Student: The target is an ESX-1 secretion-associated protein from Nocardia: MSLPTQQEIFTNALRHLDLARAALAESRDWLASDWAGVETGLSLPREVGEQRTRVRTAISAAKNEVDDARHALHEALRHYAPPEHGRVLEDPRAEIADDRGTR

The starting antibody Fv, numbered sequentially along each chain, is: VH: QVQLQQSGAELMKPGASVKISCKATGYIFTFYTMEWVKQRPGHGLEWIGEIDPKSGITNYNEKFKGKATFTADTSSNTAYMQLSSLTSEDSAVYYCAREPAVSIEDGDYWGQGTSVTVSS VL: DIKMTQSPSSMYASLGERVTITCKASQDINKNLSWFQQKPGKSPKTLIYRADWLLDGVPSRFSGSGSGQDYSLTISSLEYEDMGIYYCLQDFDFPETFGSGTKLEIK

Backbone model:
């Protein structure tokens, strides 16, 4: 196949947006994690805490924009026939890993 | 179809520990946070915390730090919550729930619940 | 912690009535709010994500709205199967927090 179908294009874009959403969620999780200073009763300086709050707010806004795009792609894909029963769900992570492997 | 299947009911003694399992099917396990929720009979819902199955990063409600411990096994698509030092206050139904998302995946985003009873 | 004030705590309504349940957040949560239904003896079921996105398989008589601090769940025409307890949840910031629930009963 020299050119993909529109369904293939949307499916691949959606897979990458799923990964982007997961990465944003992981970043938010890291920012909320306990850090070494908690064990000794330390707290963040006020300015650092303010910047962390700014970053978490920005991540939340970015996740919302990614979700808007994901929703639009899901709506576009509903235009096409649904997959047949018996198809096996594939791990999109495995396909992306193969792309890293020079293919 | 998204499905979360939890382990069965537990009758426990005070001071013991219990580990509840939550097996996920019908979606990519590592793409979504798994959440844990407590419900006492006739009461509301309490968020215990969550785990990112890919990274293993956990975020706990401060109320449950030291009480609950989350793990996830990506080879079996199963999340776990361990409750330690059980008291009567820990008697409840515990749910796992996948975070909701705008997606075409129908199904049950909540497990069926695991009843834990701590008898004195 | 972000406090979610849900109202009413309980209500009675007739079949076919329009029902509205509200949640007010103690700060702007930027539509990071989900709605859940729990029927007696059952686990919760997710109805709505991101304030107004109805999940597939949820009846179209359900809708969500709101922004900032103020959010609503509406049932356009109440059916017997809609009886249960409704919860909102904010996931804008940790800890995630639920509303106290709204028990919906049919008169």
């Amino acid at each position: 196949m020299s050119l993909p179908t529109q369904q293939e294009i949307f499916t691949n874009a959606l897979r990458h947006l799923d990964l982007a959403r997961a990465a944003l969620a992981e970043s938010r999780d890291w920012l909320a994690s306990d850090w070494a200073g908690v064990e000794t009763g330390l707290s963040l300086p006020r300015e650092v805490g303010e910047q962390r709050t700014r970053v978490r707010t920005a991540i939340s806004a970015a996740k919302n924009e990614v979700d808007d795009a994901r929703h639009a792609l899901h709506e576009a894909l509903r235009h096409y026939a649904p997959p047949e029963h018996g198809r096996v769900l594939e791990d999109p992570r495995a396909e992306i890993a193969d792309d890293r492997g020079t293919r | 179809q998204v499905q979360l299947q939890q382990s069965g009911a537990e009758l426990m003694k005070p001071g013991a520990s219990v580990k509840i399992s939550c097996k996920a099917t019908g979606y990519i396990f590592t793409f979504y946070t798994m959440e844990w929720v407590k419900q006492r009979p006739g009461h509301g819902l309490e968020w215990i915390g969550e785990i990112d199955p890919k990274s293993g990063i956990t975020n706990y409600n401060e109320k449950f730090k030291g009480k609950a411990t989350f793990t996830a096994d990506t080879s079996s698509n199963t999340a776990y919550m361990q409750l330690s030092s059980l008291t009567s206050e820990d008697s409840a139904v515990y749910y796992c729930a996948r975070e909701p998302a705008v997606s075409i995946e129908d199904g049950d985003y909540w497990g069926q619940g695991t009843s834990v009873t701590v008898s004195s | 912690d972000i406090k979610m004030t849900q109202s009413p705590s309980s209500m009675y309504a007739s079949l076919g009535e329009r029902v509205t349940i509200t949640c007010k957040a103690s700060q702007d949560i930027n539509k990071n709010l989900s709605w859940f239904q729990q029927k007696p003896g059952k686990s919760p079921k997710t109805l709505i994500y991101r304030a107004d996105w109805l999940l597939d398989g949820v009846p179209s008589r359900f809708s969500g709205s709101g922004s900032g601090q103020d959010y609503s769940l509406t049932i356009s025409s109440l059916e017997y199967e809609d009886m249960g307890i409704y919860y909102c949840l904010q996931d804008f910031d940790f800890p995630e927090t639920f509303g106290s629930g709204t028990k919906l009963e049919i008169k």

All structures and binding effects here are computed, and would need experiments to confirm them.

The first step makes heavy-chain D52→F in CDR-H2 and light-chain W53→Y in CDR-L2. The aspartate sits near target E26 and D29; the tryptophan rests against target D67 and D68. Do these mutations weaken binding?

Tutor: No, they are predicted to strengthen it greatly, and this becomes the parent. The pose shifts, with phenylalanine covering target A22, A25 and E26, and tyrosine hydrogen-bonding to D68 and touching H71. Replacing charge repulsion with packing probably helps, though neither mutation is tested alone.

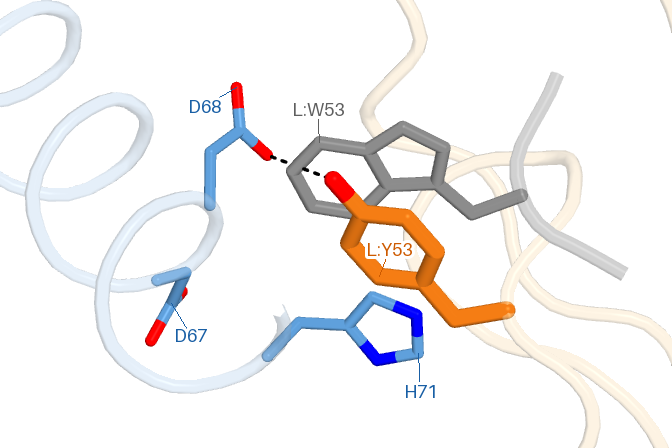
Light-chain W53→Y, old side chain gray and new orange, with target D67, D68 and H71 in blue. Each close-up shows one of several predicted models, with close polar atoms joined by dashes; a bond that most other predictions lack is treated as absent in the text.

Student: Next come heavy-chain G26→F, at a CDR-H1 position without stable contact, and light-chain Y53→K, replacing that tyrosine. Positive, negative or null for affinity?

Tutor: Null, by prediction, so the parent stays. The phenylalanine finds no partner, while lysine forms a salt bridge with target D68, perhaps an even trade for the hydrogen bond.

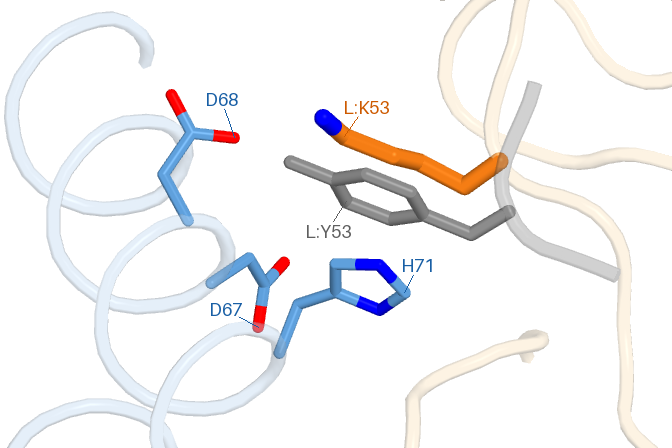
Light-chain Y53→K with target D67, D68 and H71.

Student: Heavy-chain Y27 in CDR-H1 grazes target T102, and heavy-chain F52 covers target A22, A25 and E26. Do Y27→R and F52→L leave binding unchanged?

Tutor: No, predicted binding goes down. Arginine only skims the target, leucine keeps just target E26, and heavy-chain F31 loses its packing as the pose moves. Reduced coverage of this helix may be the cost.

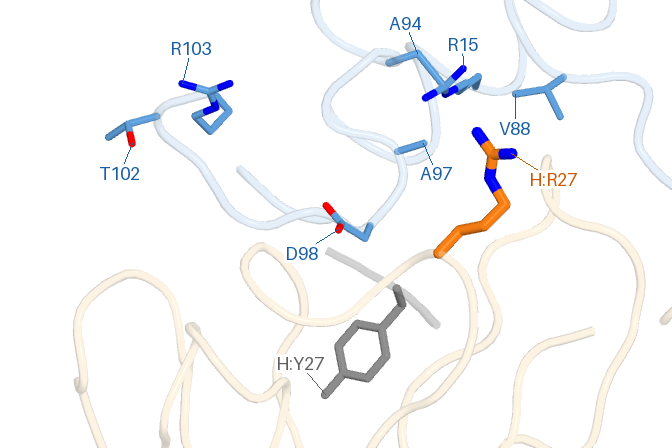
Heavy-chain Y27→R with target residues including A94, D98 and T102.

Student: Does heavy-chain F52→A, removing the same ring, weaken binding alongside light-chain F92→L in CDR-L3, where the backbone hydrogen-bonds to target R28?

Tutor: Yes, in the model it does. Leucine preserves the backbone bond, but alanine hardly reaches target E26 and D29, again suggesting that the heavy-chain ring fills useful space.

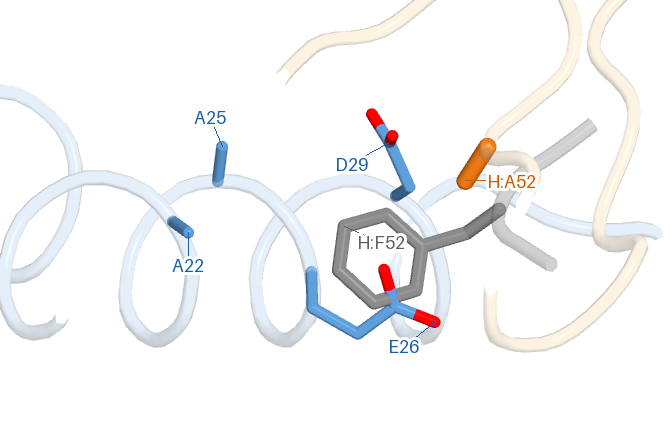
Heavy-chain F52→A with target A22, A25, E26 and D29.

Student: In CDR-H3, the backbone of heavy-chain S103 bonds to target H74, while light-chain Y53 contacts target D68 and H71. How would you rate S103→P with Y53→S?

Tutor: Most likely null for predicted affinity. Proline, lacking a backbone NH, only brushes target H71, and the new serine has no lasting contact. The lost interactions may be dispensable, or offset by others in the shifted pose.

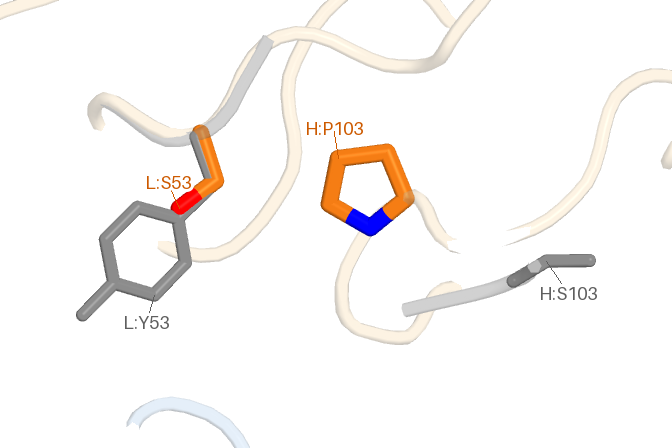
Heavy-chain S103→P and light-chain Y53→S, with the old binder overlaid on the new pose.

Student: Heavy-chain I28→W changes a CDR-H1 contact with target R100, and light-chain Y53→H replaces the tyrosine on target D68 and H71. Is binding unchanged?

Tutor: Yes, essentially, as computed. Tryptophan lies against target R93, A94 and A97, and histidine keeps the hydrogen bond to D68. The larger ring seems merely to exchange one patch for another.

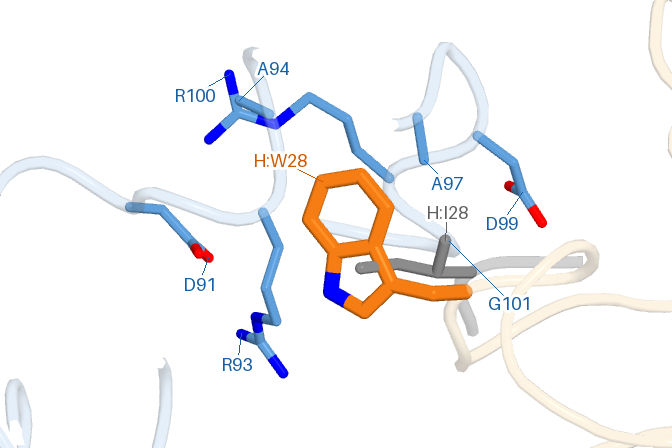
Heavy-chain I28→W with target residues including R93, A94, A97 and R100.

Student: Heavy-chain F29 in CDR-H1 grazes target T102. Light-chain R50 in CDR-L2 touches target N64 and pairs with D68. Do F29→D and R50→E weaken binding?

Tutor: Yes, the predicted loss is large. Aspartate makes no stable contact, and glutamate gives up the salt bridge and sits near target D67. Repulsion is plausible, though losing the phenylalanine could also unsettle its loop.

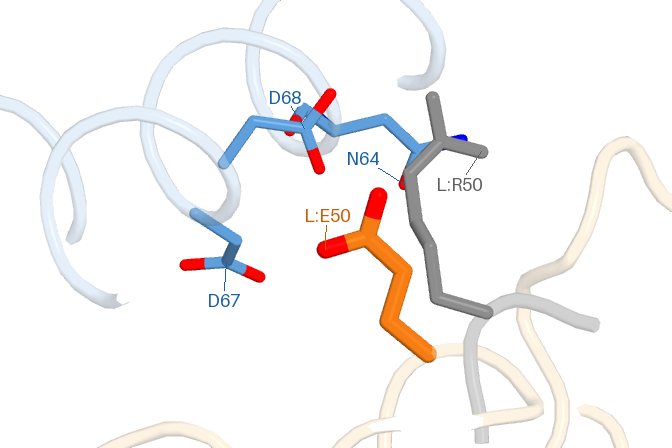
Light-chain R50→E with target N64, D67 and D68.

Student: Heavy-chain F31 in CDR-H1 covers target D18, L19 and A22; light-chain Y49, in the framework, just reaches target H71. Rate F31→A with Y49→K.

Tutor: Strongly negative, by prediction. Alanine only brushes target A22 and the pose shifts, although lysine pairs with target D67. Lost hydrophobic packing, a poorly accommodated charge, or both could be responsible.

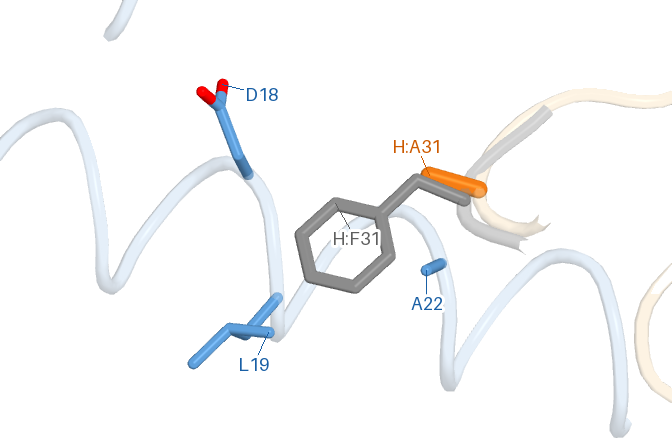
Heavy-chain F31→A with target D18, L19 and A22.

Student: Heavy-chain N59 in CDR-H2 bonds to the backbone of target D29, and light-chain R50 engages target N64 and D68. Do N59→V and R50→Y leave binding unchanged?

Tutor: Yes, the modelled binding is similar. Valine rests against target D29 and A32, and tyrosine retains the N64 contact. The arginine's salt bridge therefore looks replaceable.

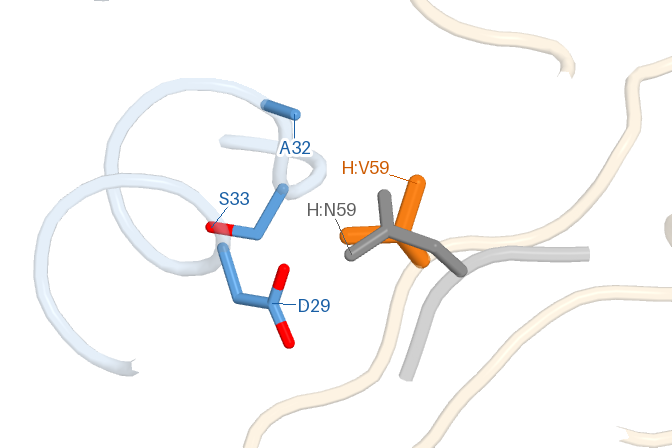
Heavy-chain N59→V with target D29, A32 and S33.

Student: Heavy-chain E50→I removes a CDR-H2 acid near target D29, and light-chain Y53→R replaces the ring on target D68 and H71. Does this step weaken binding?

Tutor: Yes, it is expected to. Isoleucine packs against target D29, while arginine pairs with D68 and touches H71. These contacts look favorable and don't explain the decline.

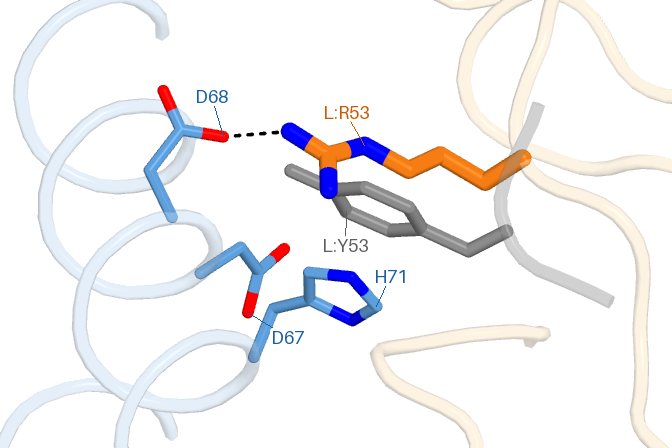
Light-chain Y53→R with target D67, D68 and H71.

Student: Heavy-chain G26 has no regular partner; light-chain D56 in CDR-L2 hydrogen-bonds to target H74 and pairs with R78. How do G26→E and D56→E rate?

Tutor: Null is the prediction. The heavy-chain glutamate stays unengaged. The light-chain one loses the hydrogen bond but keeps the bridge to target R78, so conserving the charge may suffice.

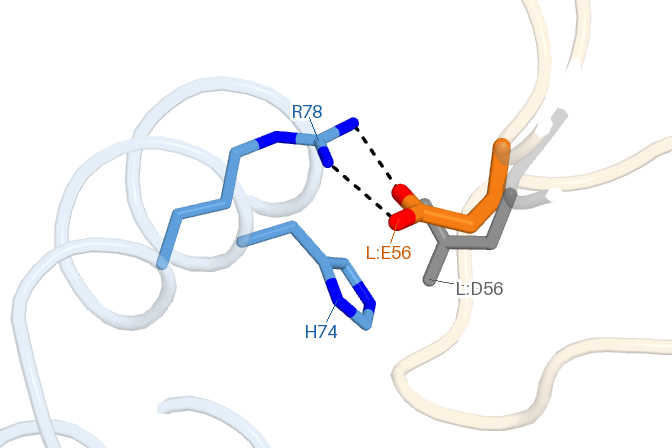
Light-chain D56→E with target H74 and R78.

Student: Heavy-chain Y32 in CDR-H1 leans on target R21, and heavy-chain E50 lies near target D29. Is binding unchanged by Y32→D with E50→L?

Tutor: No, computed binding falls. Aspartate loses contact and leucine scarcely meets target D29. The missing ring may matter, but both steps that make heavy-chain E50 hydrophobic also fare worse.

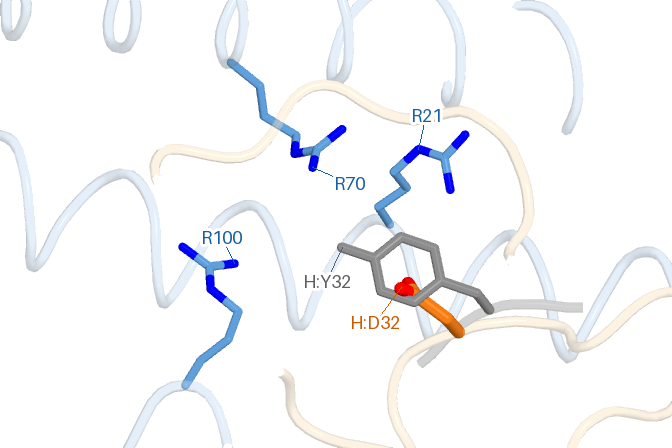
Heavy-chain Y32→D with target R21, R70 and R100.

Student: Heavy-chain F31 covers target D18, L19 and A22, while heavy-chain K54 in CDR-H2 just reaches target E26. Do F31→L and K54→R weaken binding?

Tutor: No, they strengthen predicted binding, and both enter the parent. Leucine keeps target L19 and A22 and adds a backbone hydrogen bond to R21. Arginine forms a salt bridge with target E26, and heavy-chain Y32 bonds to target D18. Either mutation could contribute, since polar contacts grow while most packing survives.

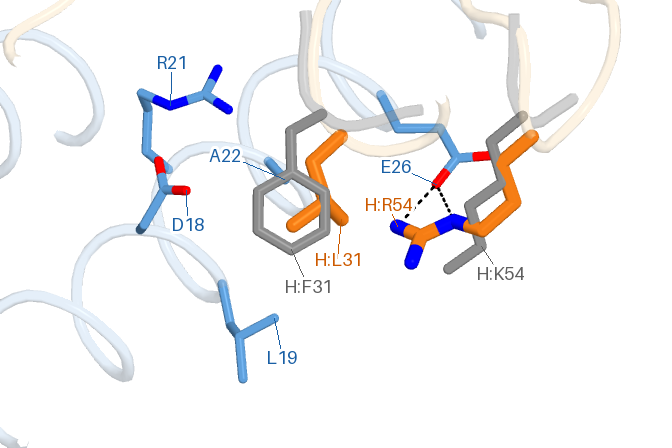
Heavy-chain F31→L and K54→R with target D18, L19, R21, A22 and E26.

Student: Heavy-chain I57 in CDR-H2 touches target D29, W30 and S33; heavy-chain E99 in CDR-H3 bridges to target R21 and K63. Rate I57→M with E99→Y.

Tutor: Negative, with a large predicted drop. Methionine retains only target W30, and tyrosine offers a hydrogen bond to R21 in place of the salt bridges. That basic patch probably prefers an acid, though reduced packing may also hurt.

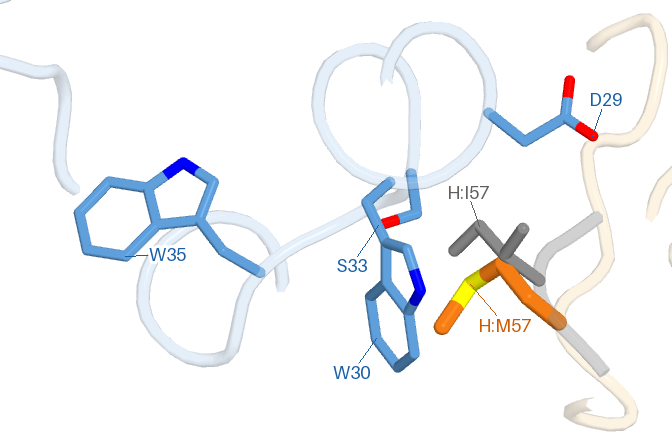
Heavy-chain I57→M with target D29, W30, S33 and W35.

Student: Heavy-chain Y32 now contacts target D18 and R21, and light-chain Y49 skims target H71. Do Y32→Q and Y49→R leave binding unchanged?

Tutor: No, modelled binding goes down. Glutamine holds neither contact, and the new arginine approaches target R21. Both lost packing and repulsion between positive charges are plausible causes.

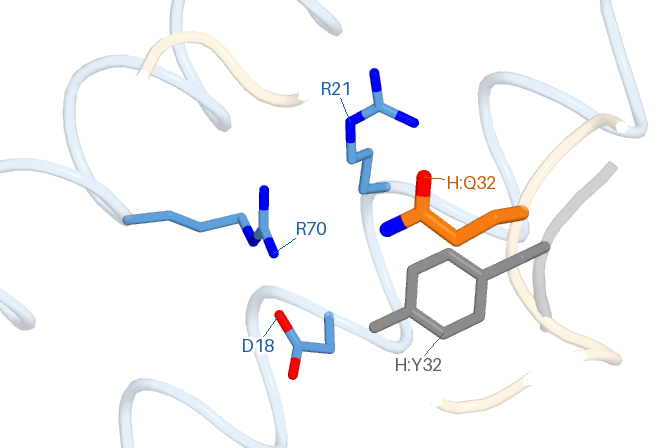
Heavy-chain Y32→Q with target D18, R21 and R70.

Student: Does binding weaken with heavy-chain I57→F, at target D29, W30 and S33, plus light-chain Y49→E, at that faint contact with target H71?

Tutor: Yes, as predicted here. Phenylalanine keeps the same partners and glutamate has none, but the pose shifts and neighboring CDR-H2 packing thins. The ring may be too bulky, or the framework tyrosine may provide indirect support.

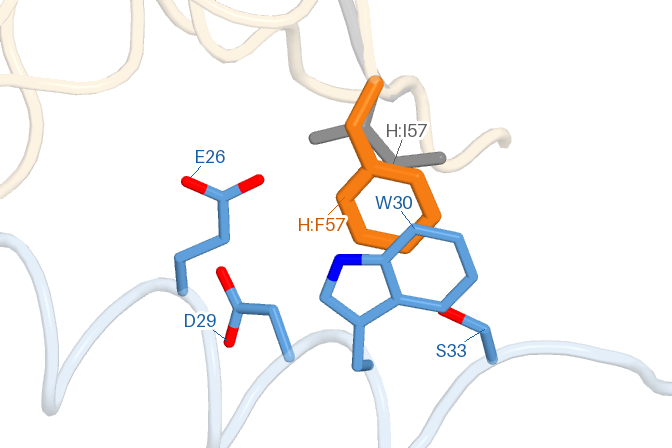
Heavy-chain I57→F with target E26, D29, W30 and S33, the old binder overlaid on the new pose.

Student: Heavy-chain I104 in CDR-H3 rests on target L14, and light-chain D93 in CDR-L3 pairs with target R56. Are I104→P and D93→E positive, negative or null?

Tutor: Positive for predicted affinity, so both join the parent. Each new residue only grazes the old partner, so contacts don't explain the gain. Proline might stiffen the loop in a useful shape, but that is conjecture.

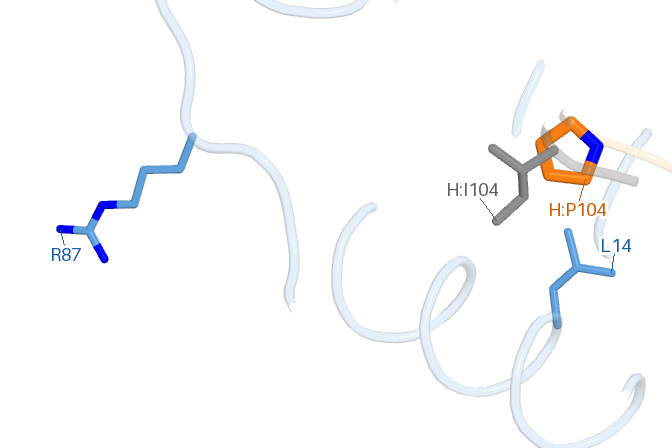
Heavy-chain I104→P with target L14 and R87.

Student: Light-chain N30 in CDR-L1 brushes target N64, and light-chain D56 engages target H74 and R78. Do N30→T and D56→W leave binding unchanged?

Tutor: No, it is expected to drop. Threonine lightly touches target S60 and N64, and tryptophan finds no stable partner. Losing the bridge to target R78 is a likely cause, consistent with glutamate being tolerated earlier.

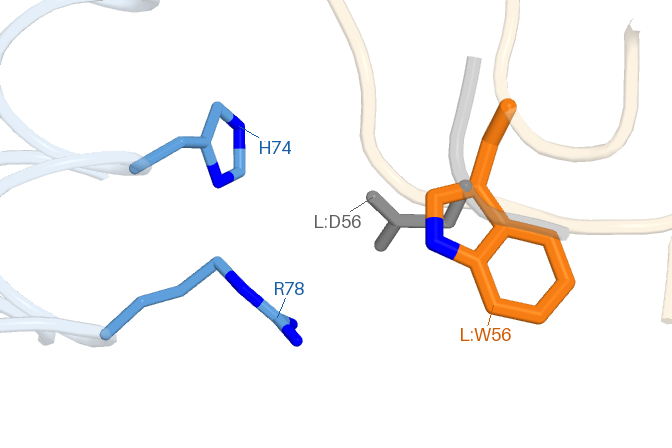
Light-chain D56→W with target H74 and R78.

Student: Which design is best overall?

Tutor: The current parent, predicted to bind far better than the start. It carries heavy-chain F31→L, D52→F, K54→R and I104→P, with light-chain W53→Y and D93→E: VH: QVQLQQSGAELMKPGASVKISCKATGYIFTLYTMEWVKQRPGHGLEWIGEIFPRSGITNYNEKFKGKATFTADTSSNTAYMQLSSLTSEDSAVYYCAREPAVSPEDGDYWGQGTSVTVSS VL: DIKMTQSPSSMYASLGERVTITCKASQDINKNLSWFQQKPGKSPKTLIYRADYLLDGVPSRFSGSGSGQDYSLTISSLEYEDMGIYYCLQDFEFPETFGSGTKLEIK

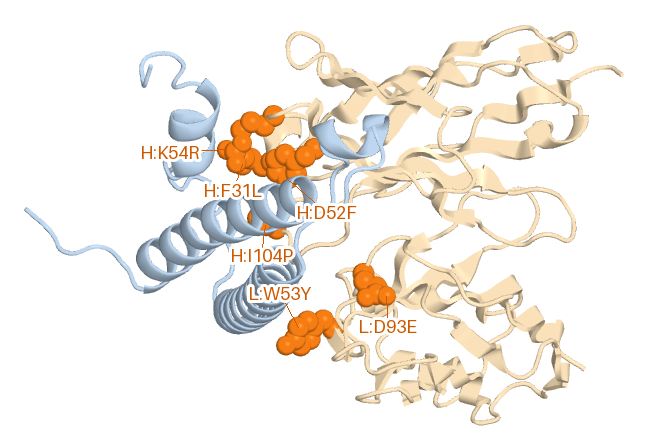
The final complex, target pale blue and binder pale orange, with mutated side chains as orange spheres.

Student: What does this target want from a binder?

Tutor: The mutations come in pairs, so individual preferences are inferred. Along the target helix from D18 to W30, the predictions favor hydrophobic heavy-chain residues: leucine or phenylalanine at 31, tyrosine at 32, phenylalanine at 52 and isoleucine at 57. They also favor complementary charges, with heavy-chain R54 facing target E26, heavy-chain E99 facing target R21, and an acid at light-chain 56 facing target R78. Light-chain 53 accepts varied side chains.

They disfavor shrinking heavy-chain F52, cutting heavy-chain 31 to alanine, making heavy-chain E50 hydrophobic, charging light-chain 49, or placing an acid at light-chain 50 beside target D67 and D68.